# Side-chain changes in a minibinder against an FtsJ domain protein

The target is a ribosomal RNA methyltransferase FtsJ domain-containing protein from Oceanospirillales.

Target sequence: MQAADLGAAPGGWTWQLVQRGMYVYAIDNGPMDTPLMKTGQIDHLKEDGFTWEPPQRLDWLVCDIVDKPVRVLAMVERWLVRKWCKEAIFNLKLPMKKRWDEVTRCLTALDETLAKAGVQANVSCRHLYHDREEVTVHVRIKD

Starting binder sequence: MTKIEQGVKKLRRERMSQATINQFIREFEEIEKEWKENGGTEENIDELEDMAFELFFKVIEEEDRAQ

Modelled complex:
């Protein structure tokens, strides 16, 4: 299986993907952890995660880029609509106030984009880190 | 759309059981009632919305753990 990790450095999520036996395109301008690079399962590309395109359809997209939710969401939606991945996991940083409204807005926008593109998918959202103002979204395309 | 309706729609989207949806409704109705009784208004609606956020993820996590 193959994956892309957008905003990969220093390699926290990349390590999880490697442990699952995946080959990883690690997209970050920052340095990757040296032991991780020695696995031989990583192609570290110093590219812009918002514009980089995979060489073929991957099994996974993971994204922990810190930016405005609308910008991260638009990037992930492009991958999903173009079917550049089969599944995606990404984080959305929530404002300190209006967390309910922001989560609602983001998930509604995702549903609308996928429906408009005719993409059928299972979407789930979790608040995995209660000491952080972020939610984690998982999308699995039904092919 | 009310906060309860928003929460129910999200829980159905998450494919939560009807029992979990009913729990959210019952607990949020109690939370909203107490919030109103303690001076809740449009000016502090953010507090009620935060409680919706916390309750929503609480009931999801409880169902996840039970599986």
């Amino acid at each position: 299986m193959q994956a892309a990790d957008l905003g990969a450095a220093p390699g926290g999520w990349t390590w999880q993907l490697v442990q699952r036996g995946m080959y990883v395109y690690a997209i970050d301008n920052g340095p990757m952890d040296t032991p991780l690079m020695k696995t031989g399962q990583i192609d570290h590309l110093k590219e812009d995660g918002f514009t980089w395109e995979p060489p073929q359809r991957l099994d996974w997209l993971v994204c922990d880029i810190v930016d405005k939710p609308v910008r991260v969401l638009a990037m992930v939606e492009r991958w999903l609509v173009r079917k550049w991945c089969k599944e995606a996991i990404f984080n959305l940083k929530l404002p300190m106030k209006k967390r309910w409204d922001e989560v609602t807005r983001c998930l509604t926008a995702l549903d609308e984009t996928l429906a408009k593109a005719g993409v059928q998918a299972n979407v789930s959202c979790r608040h995995l880190y209660h000491d952080r103002e972020e939610v984690t979204v998982h999308v699995r395309i039904k092919d | 759309m009310t906060k309860i309706e928003q929460g129910v729609k999200k829980l159905r989207r998450e494919r939560m059981s009807q029992a979990t949806i009913n729990q959210f409704i019952r607990e949020f109705e109690e939370i909203e009632k107490e919030w109103k009784e303690n001076g809740g208004t449009e000016e502090n609606i953010d507090e009620l919305e935060d409680m919706a956020f916390e309750l929503f993820f609480k009931v999801i996590e409880e169902e996840d753990r039970a599986q």

None of these binders has been made or tested, so all structures and effects on binding are predictions.

## The end of helix 3 and the face of helix 1

Is binding lost with D64→E, where the binder's helix 3 aspartate forms a salt bridge with target R126?

No, predicted binding is preserved. Glutamate makes the same salt bridge, which suggests that this charge pair has room for a longer side chain. Elsewhere, binder R15 loses contact with target N122. The starting design remains the current lead, on which the next step builds.

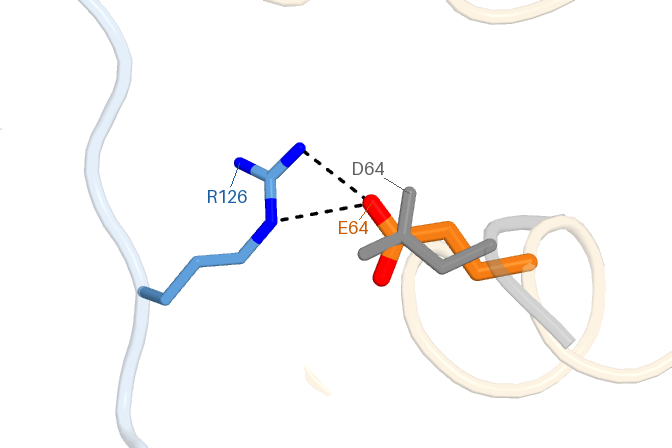
D64→E beside target R126, with the old side chain in gray, the new one in orange and target residues in blue. In every panel, a dashed line is a polar contact in that particular model; the text follows the consensus of the predictions, so the two can differ.

Would D64→Y, which replaces that same partner of target R126, compromise the binder's hold?

Yes, the hold is predicted to weaken, and the change is dropped. The complex cannot be modelled reliably, but a neutral tyrosine cannot form a salt bridge. Together with the glutamate result, this suggests that the negative charge matters here.

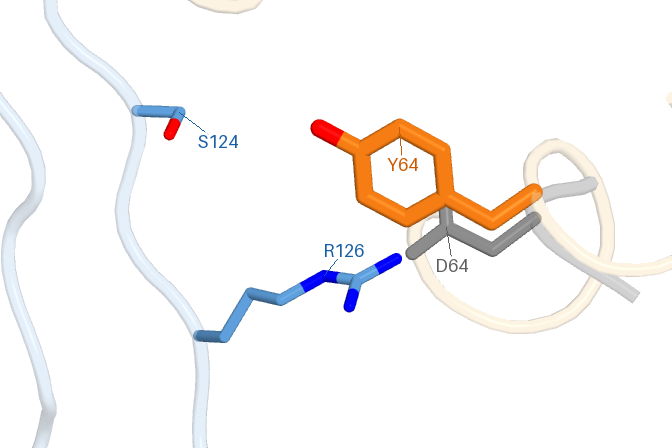
D64→Y with target S124 and R126.

What happens to binding with R13→N, where the helix 1 arginine lies against target L107 and forms a salt bridge with target D111?

Predicted binding stays put, and so does the current lead. Asparagine hydrogen-bonds to D111, while binder K10 shifts away from target W100 toward L107 and T108 and makes its own salt bridge with D111. The lysine may be compensating for the missing arginine.

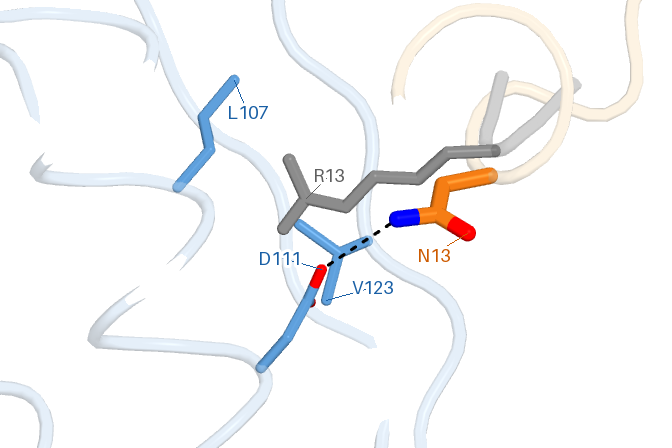
R13→N with target L107, D111 and V123.

What is the effect of K10→L, given that this helix 1 lysine touches target W100 and T104 and hydrogen-bonds to the latter?

It is favourable: predicted binding improves, and this variant becomes the current lead. Leucine gives up the hydrogen bond and rests against target T104 and L107. A nonpolar side chain probably suits the threonine's methyl group and the neighbouring leucine better than a charged one does.

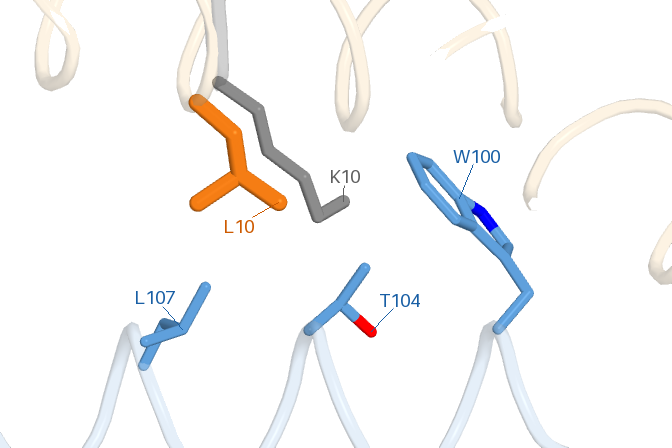
K10→L with target W100, T104 and L107.

## The acidic side of helix 3 and the loop after helix 1

Is D50→Q, at a helix 3 aspartate paired with target R99, likely to make the binder stickier?

No, computed binding is about the same, and the change is not kept. Glutamine hydrogen-bonds to R99 in place of the salt bridge. Binder E54 also loses its bridge to R99, while binder D46 gains contacts with target K97 and the backbone of K98. The gains and losses may roughly cancel.

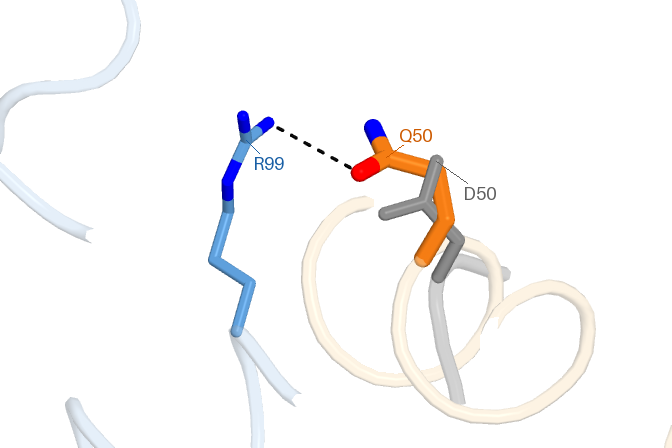
D50→Q beside target R99.

Does M16→Q, at a loop methionine that only grazes target R126, raise binding?

It doesn't; it lowers predicted binding, so methionine stays. Glutamine is just as marginal a neighbour of R126, and the small shifts elsewhere, such as binder E14 meeting target C125, do not explain the decline.

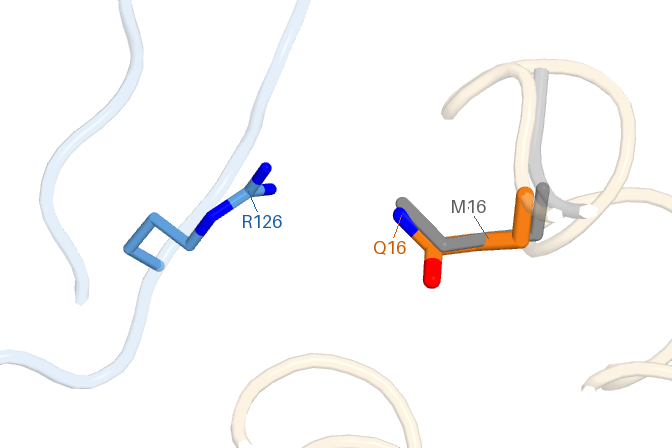
M16→Q beside target R126.

Is binding lost with E49→V, where the helix 3 glutamate sits near the like charge of target D101?

Yes, predicted binding declines sharply, and the change is discarded. Removing a repulsion might seem helpful, but no dependable bound structure emerges to show what happens. One possibility is that valine, which branches close to the backbone and is poorly suited to helices, unsettles this part of the binder.

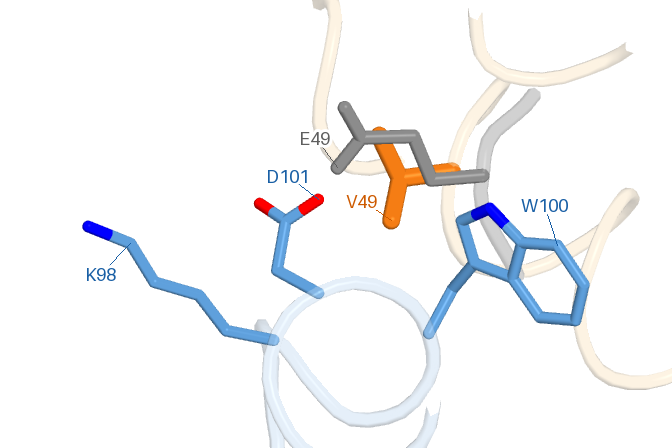
E49→V with target K98, W100 and D101.

## The nonpolar centre and its surroundings

Would F53→W compromise the hold, given that this helix 3 phenylalanine nestles among target L94, R99, W100, V103, H127 and V135?

Yes, the modelled hold is far weaker, and phenylalanine is retained. The tryptophan variant cannot be placed on the target with any certainty. A pocket that surrounds a phenyl ring so closely probably has no room for the larger indole.

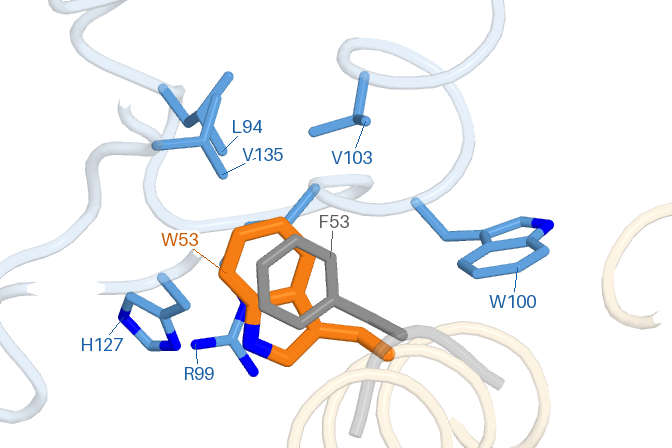
F53→W among target L94, R99, W100, V103, H127 and V135.

What happens to binding when L10→F replaces the leucine resting on target T104 and L107?

Predicted binding holds steady, so the current lead keeps its leucine. Phenylalanine touches the same target residues. This patch seems to accept nonpolar side chains of different sizes, with no reward for the extra bulk.

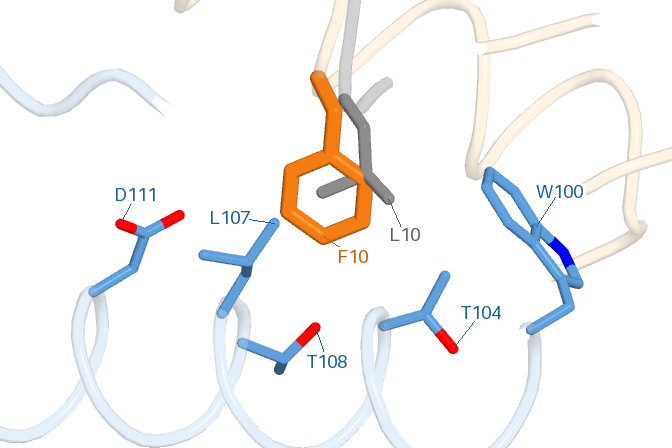
L10→F with target W100, T104, L107, T108 and D111.

How does F57→T affect binding, where the helix 3 ring lies against target C125, R126, H127 and V135?

Very unfavourably: computed binding suffers badly, and the change is left behind. There is no trustworthy model of the new contacts. Threonine is small and polar, so it probably leaves bare much of the surface that the ring covers.

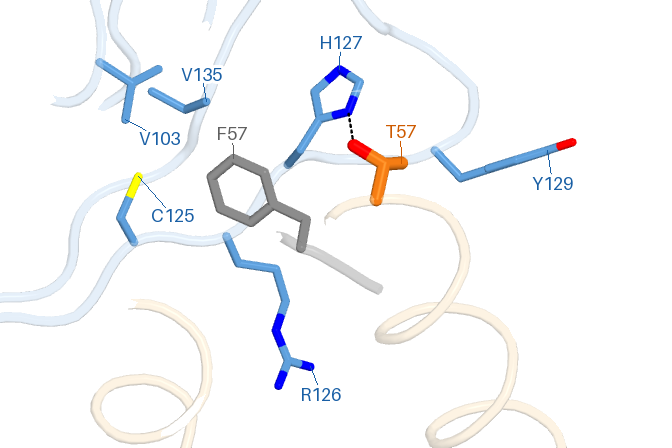
F57→T with target V103, C125, R126, H127, Y129 and V135.

Is I45→V, at a helix 3 isoleucine with no lasting contact with the target, likely to make the binder stickier?

No, binding is expected to be unchanged, and the current lead stands. Valine also makes no consistent contact. Trimming one carbon from a side chain outside the interface apparently matters little here.

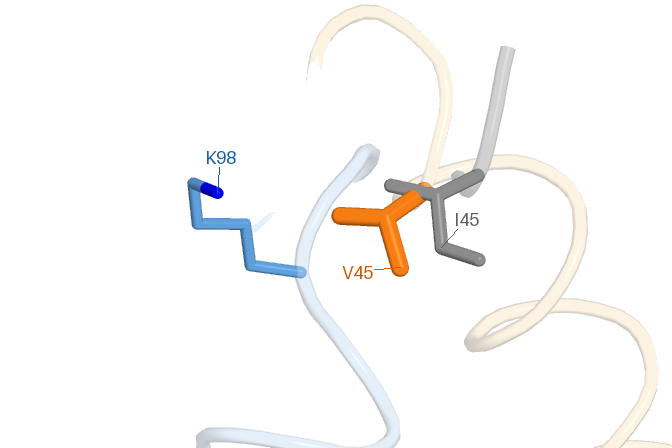
I45→V with target K98.

## The end of helix 1 and the target's strand

Does R13→I raise binding, given that in the current lead this arginine leans on target D111 and forms a salt bridge with it?

It does, by a large predicted margin, and the change joins K10→L in the current lead. Isoleucine touches D111 and reaches target V123. Its neighbours gain contacts too: binder Q6 with target T104, binder L10 with target W100, and binder E14 with target C125. A compact nonpolar residue may let helix 1 settle closer. The neutral result with asparagine, though obtained with lysine at position 10, suggests that simply removing arginine is not enough.

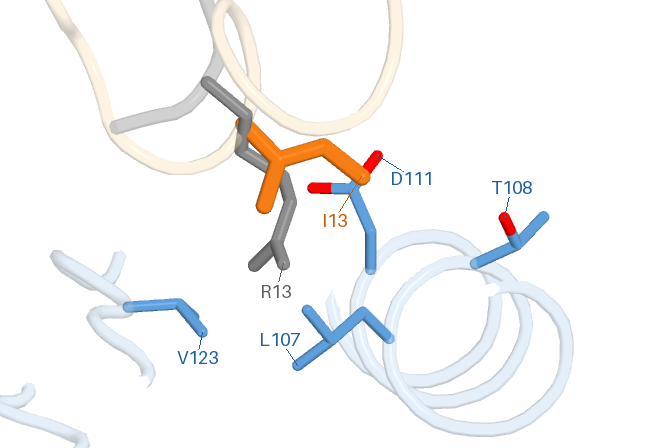
R13→I with target L107, T108, D111 and V123.

Is binding lost with E14→L, where the helix 1 glutamate touches target S124 and C125, hydrogen-bonds to the C125 backbone and forms a salt bridge with R126?

No, predicted binding is gained, and the current lead takes on this change as well. Leucine lies along target V123, S124 and C125, while binder I13 gives up its contact with V123. Covering this strand with a nonpolar group probably outweighs the lost polar bonds, since glutamate must shed water to make them.

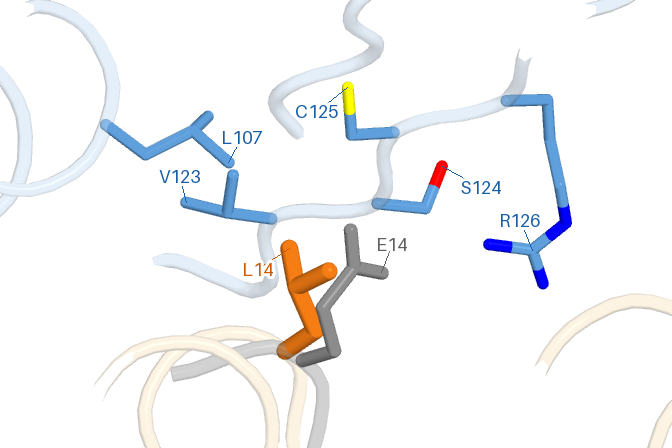
E14→L with target L107, V123, S124, C125 and R126.

Would D64→E compromise the hold now that this aspartate is the only binder residue forming a salt bridge with target R126?

That is unlikely; the modelled hold stays about the same, and aspartate remains. Glutamate again keeps the bridge, although binder I60 loses contact with R126. As in the first step, either acid seems to serve.

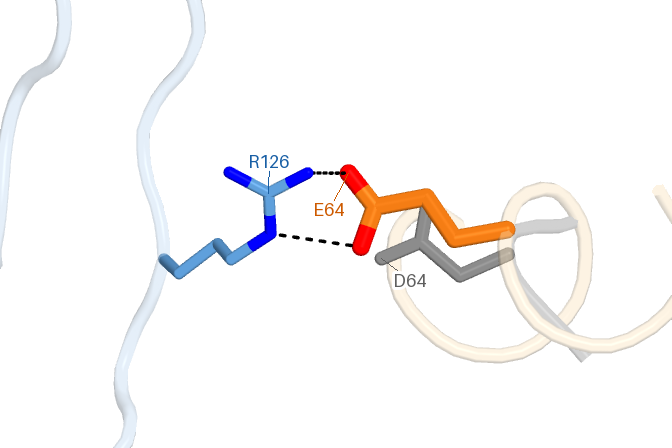
D64→E beside target R126.

## Around target W100

What happens to binding with F56→Y, where the helix 3 phenylalanine presses against target W100?

Predicted binding decreases greatly, and the change is not adopted. Tyrosine still touches W100, but binder K3 and Q6 no longer pack against it, and Q6 also leaves target T104. A new salt bridge from binder D50 to target R132 does not make up the difference. The added hydroxyl may be hard to bury and may disturb how helix 1 closes around the tryptophan.

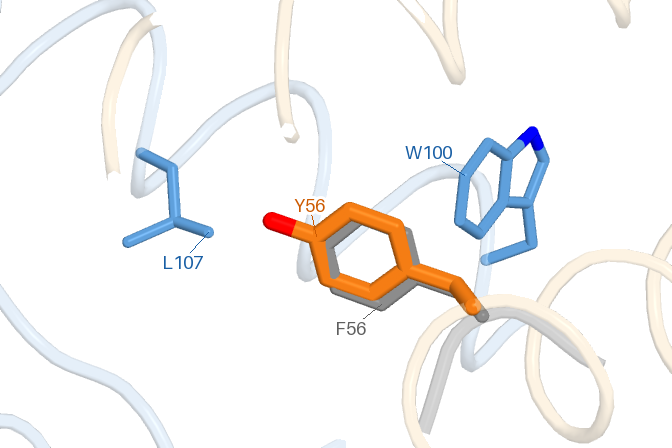
F56→Y with target W100 and L107.

What is the effect of F56→R, which replaces the same ring beside target W100?

It is strongly unfavourable: predicted binding falls far below that of the current lead, which keeps phenylalanine. No reliable bound arrangement is found. Taken with tyrosine, arginine suggests that this site tolerates neither added polarity nor added length well, though these changes cannot separate the two.

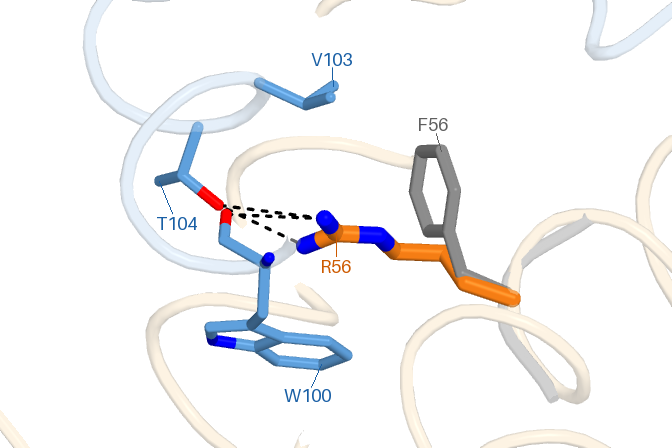
F56→R with target W100, V103 and T104.

## The whole interface

The best design in the series carries K10→L/R13→I/E14→L. It is predicted to bind far better than the start, and its interface is modelled with confidence.

Final binder sequence: MTKIEQGVKLLRILRMSQATINQFIREFEEIEKEWKENGGTEENIDELEDMAFELFFKVIEEEDRAQ

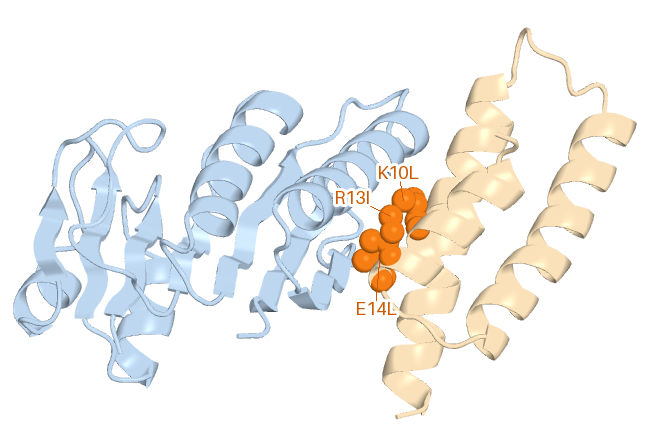
The final complex, with the target in pale blue, the binder in pale orange and the side chains that differ from the start as orange spheres.

What does this target want from a binder?

The predictions favour a nonpolar centre built on the phenylalanines of binder helix 3: F53 in the pocket that includes target L94, V103 and V135, F56 against target W100, and F57 over target C125 to H127. On helix 1 they favour nonpolar side chains over the original charged ones, even at the cost of salt bridges. That means leucine or phenylalanine at position 10, isoleucine at 13 and leucine at 14, facing the target's helix around L107 and its strand from V123 to C125.

At the rim, they favour an acid of either length at binder position 64 to pair with target R126, while position 50 accepts aspartate or glutamine opposite target R99. They argue against enlarging the ring at 53, putting tyrosine or arginine at 56, shrinking 57 to threonine or replacing the acid at 64 with tyrosine. They also favour keeping binder M16 and E49, where the replacements tried lower predicted binding even though the contacts make those residues look dispensable.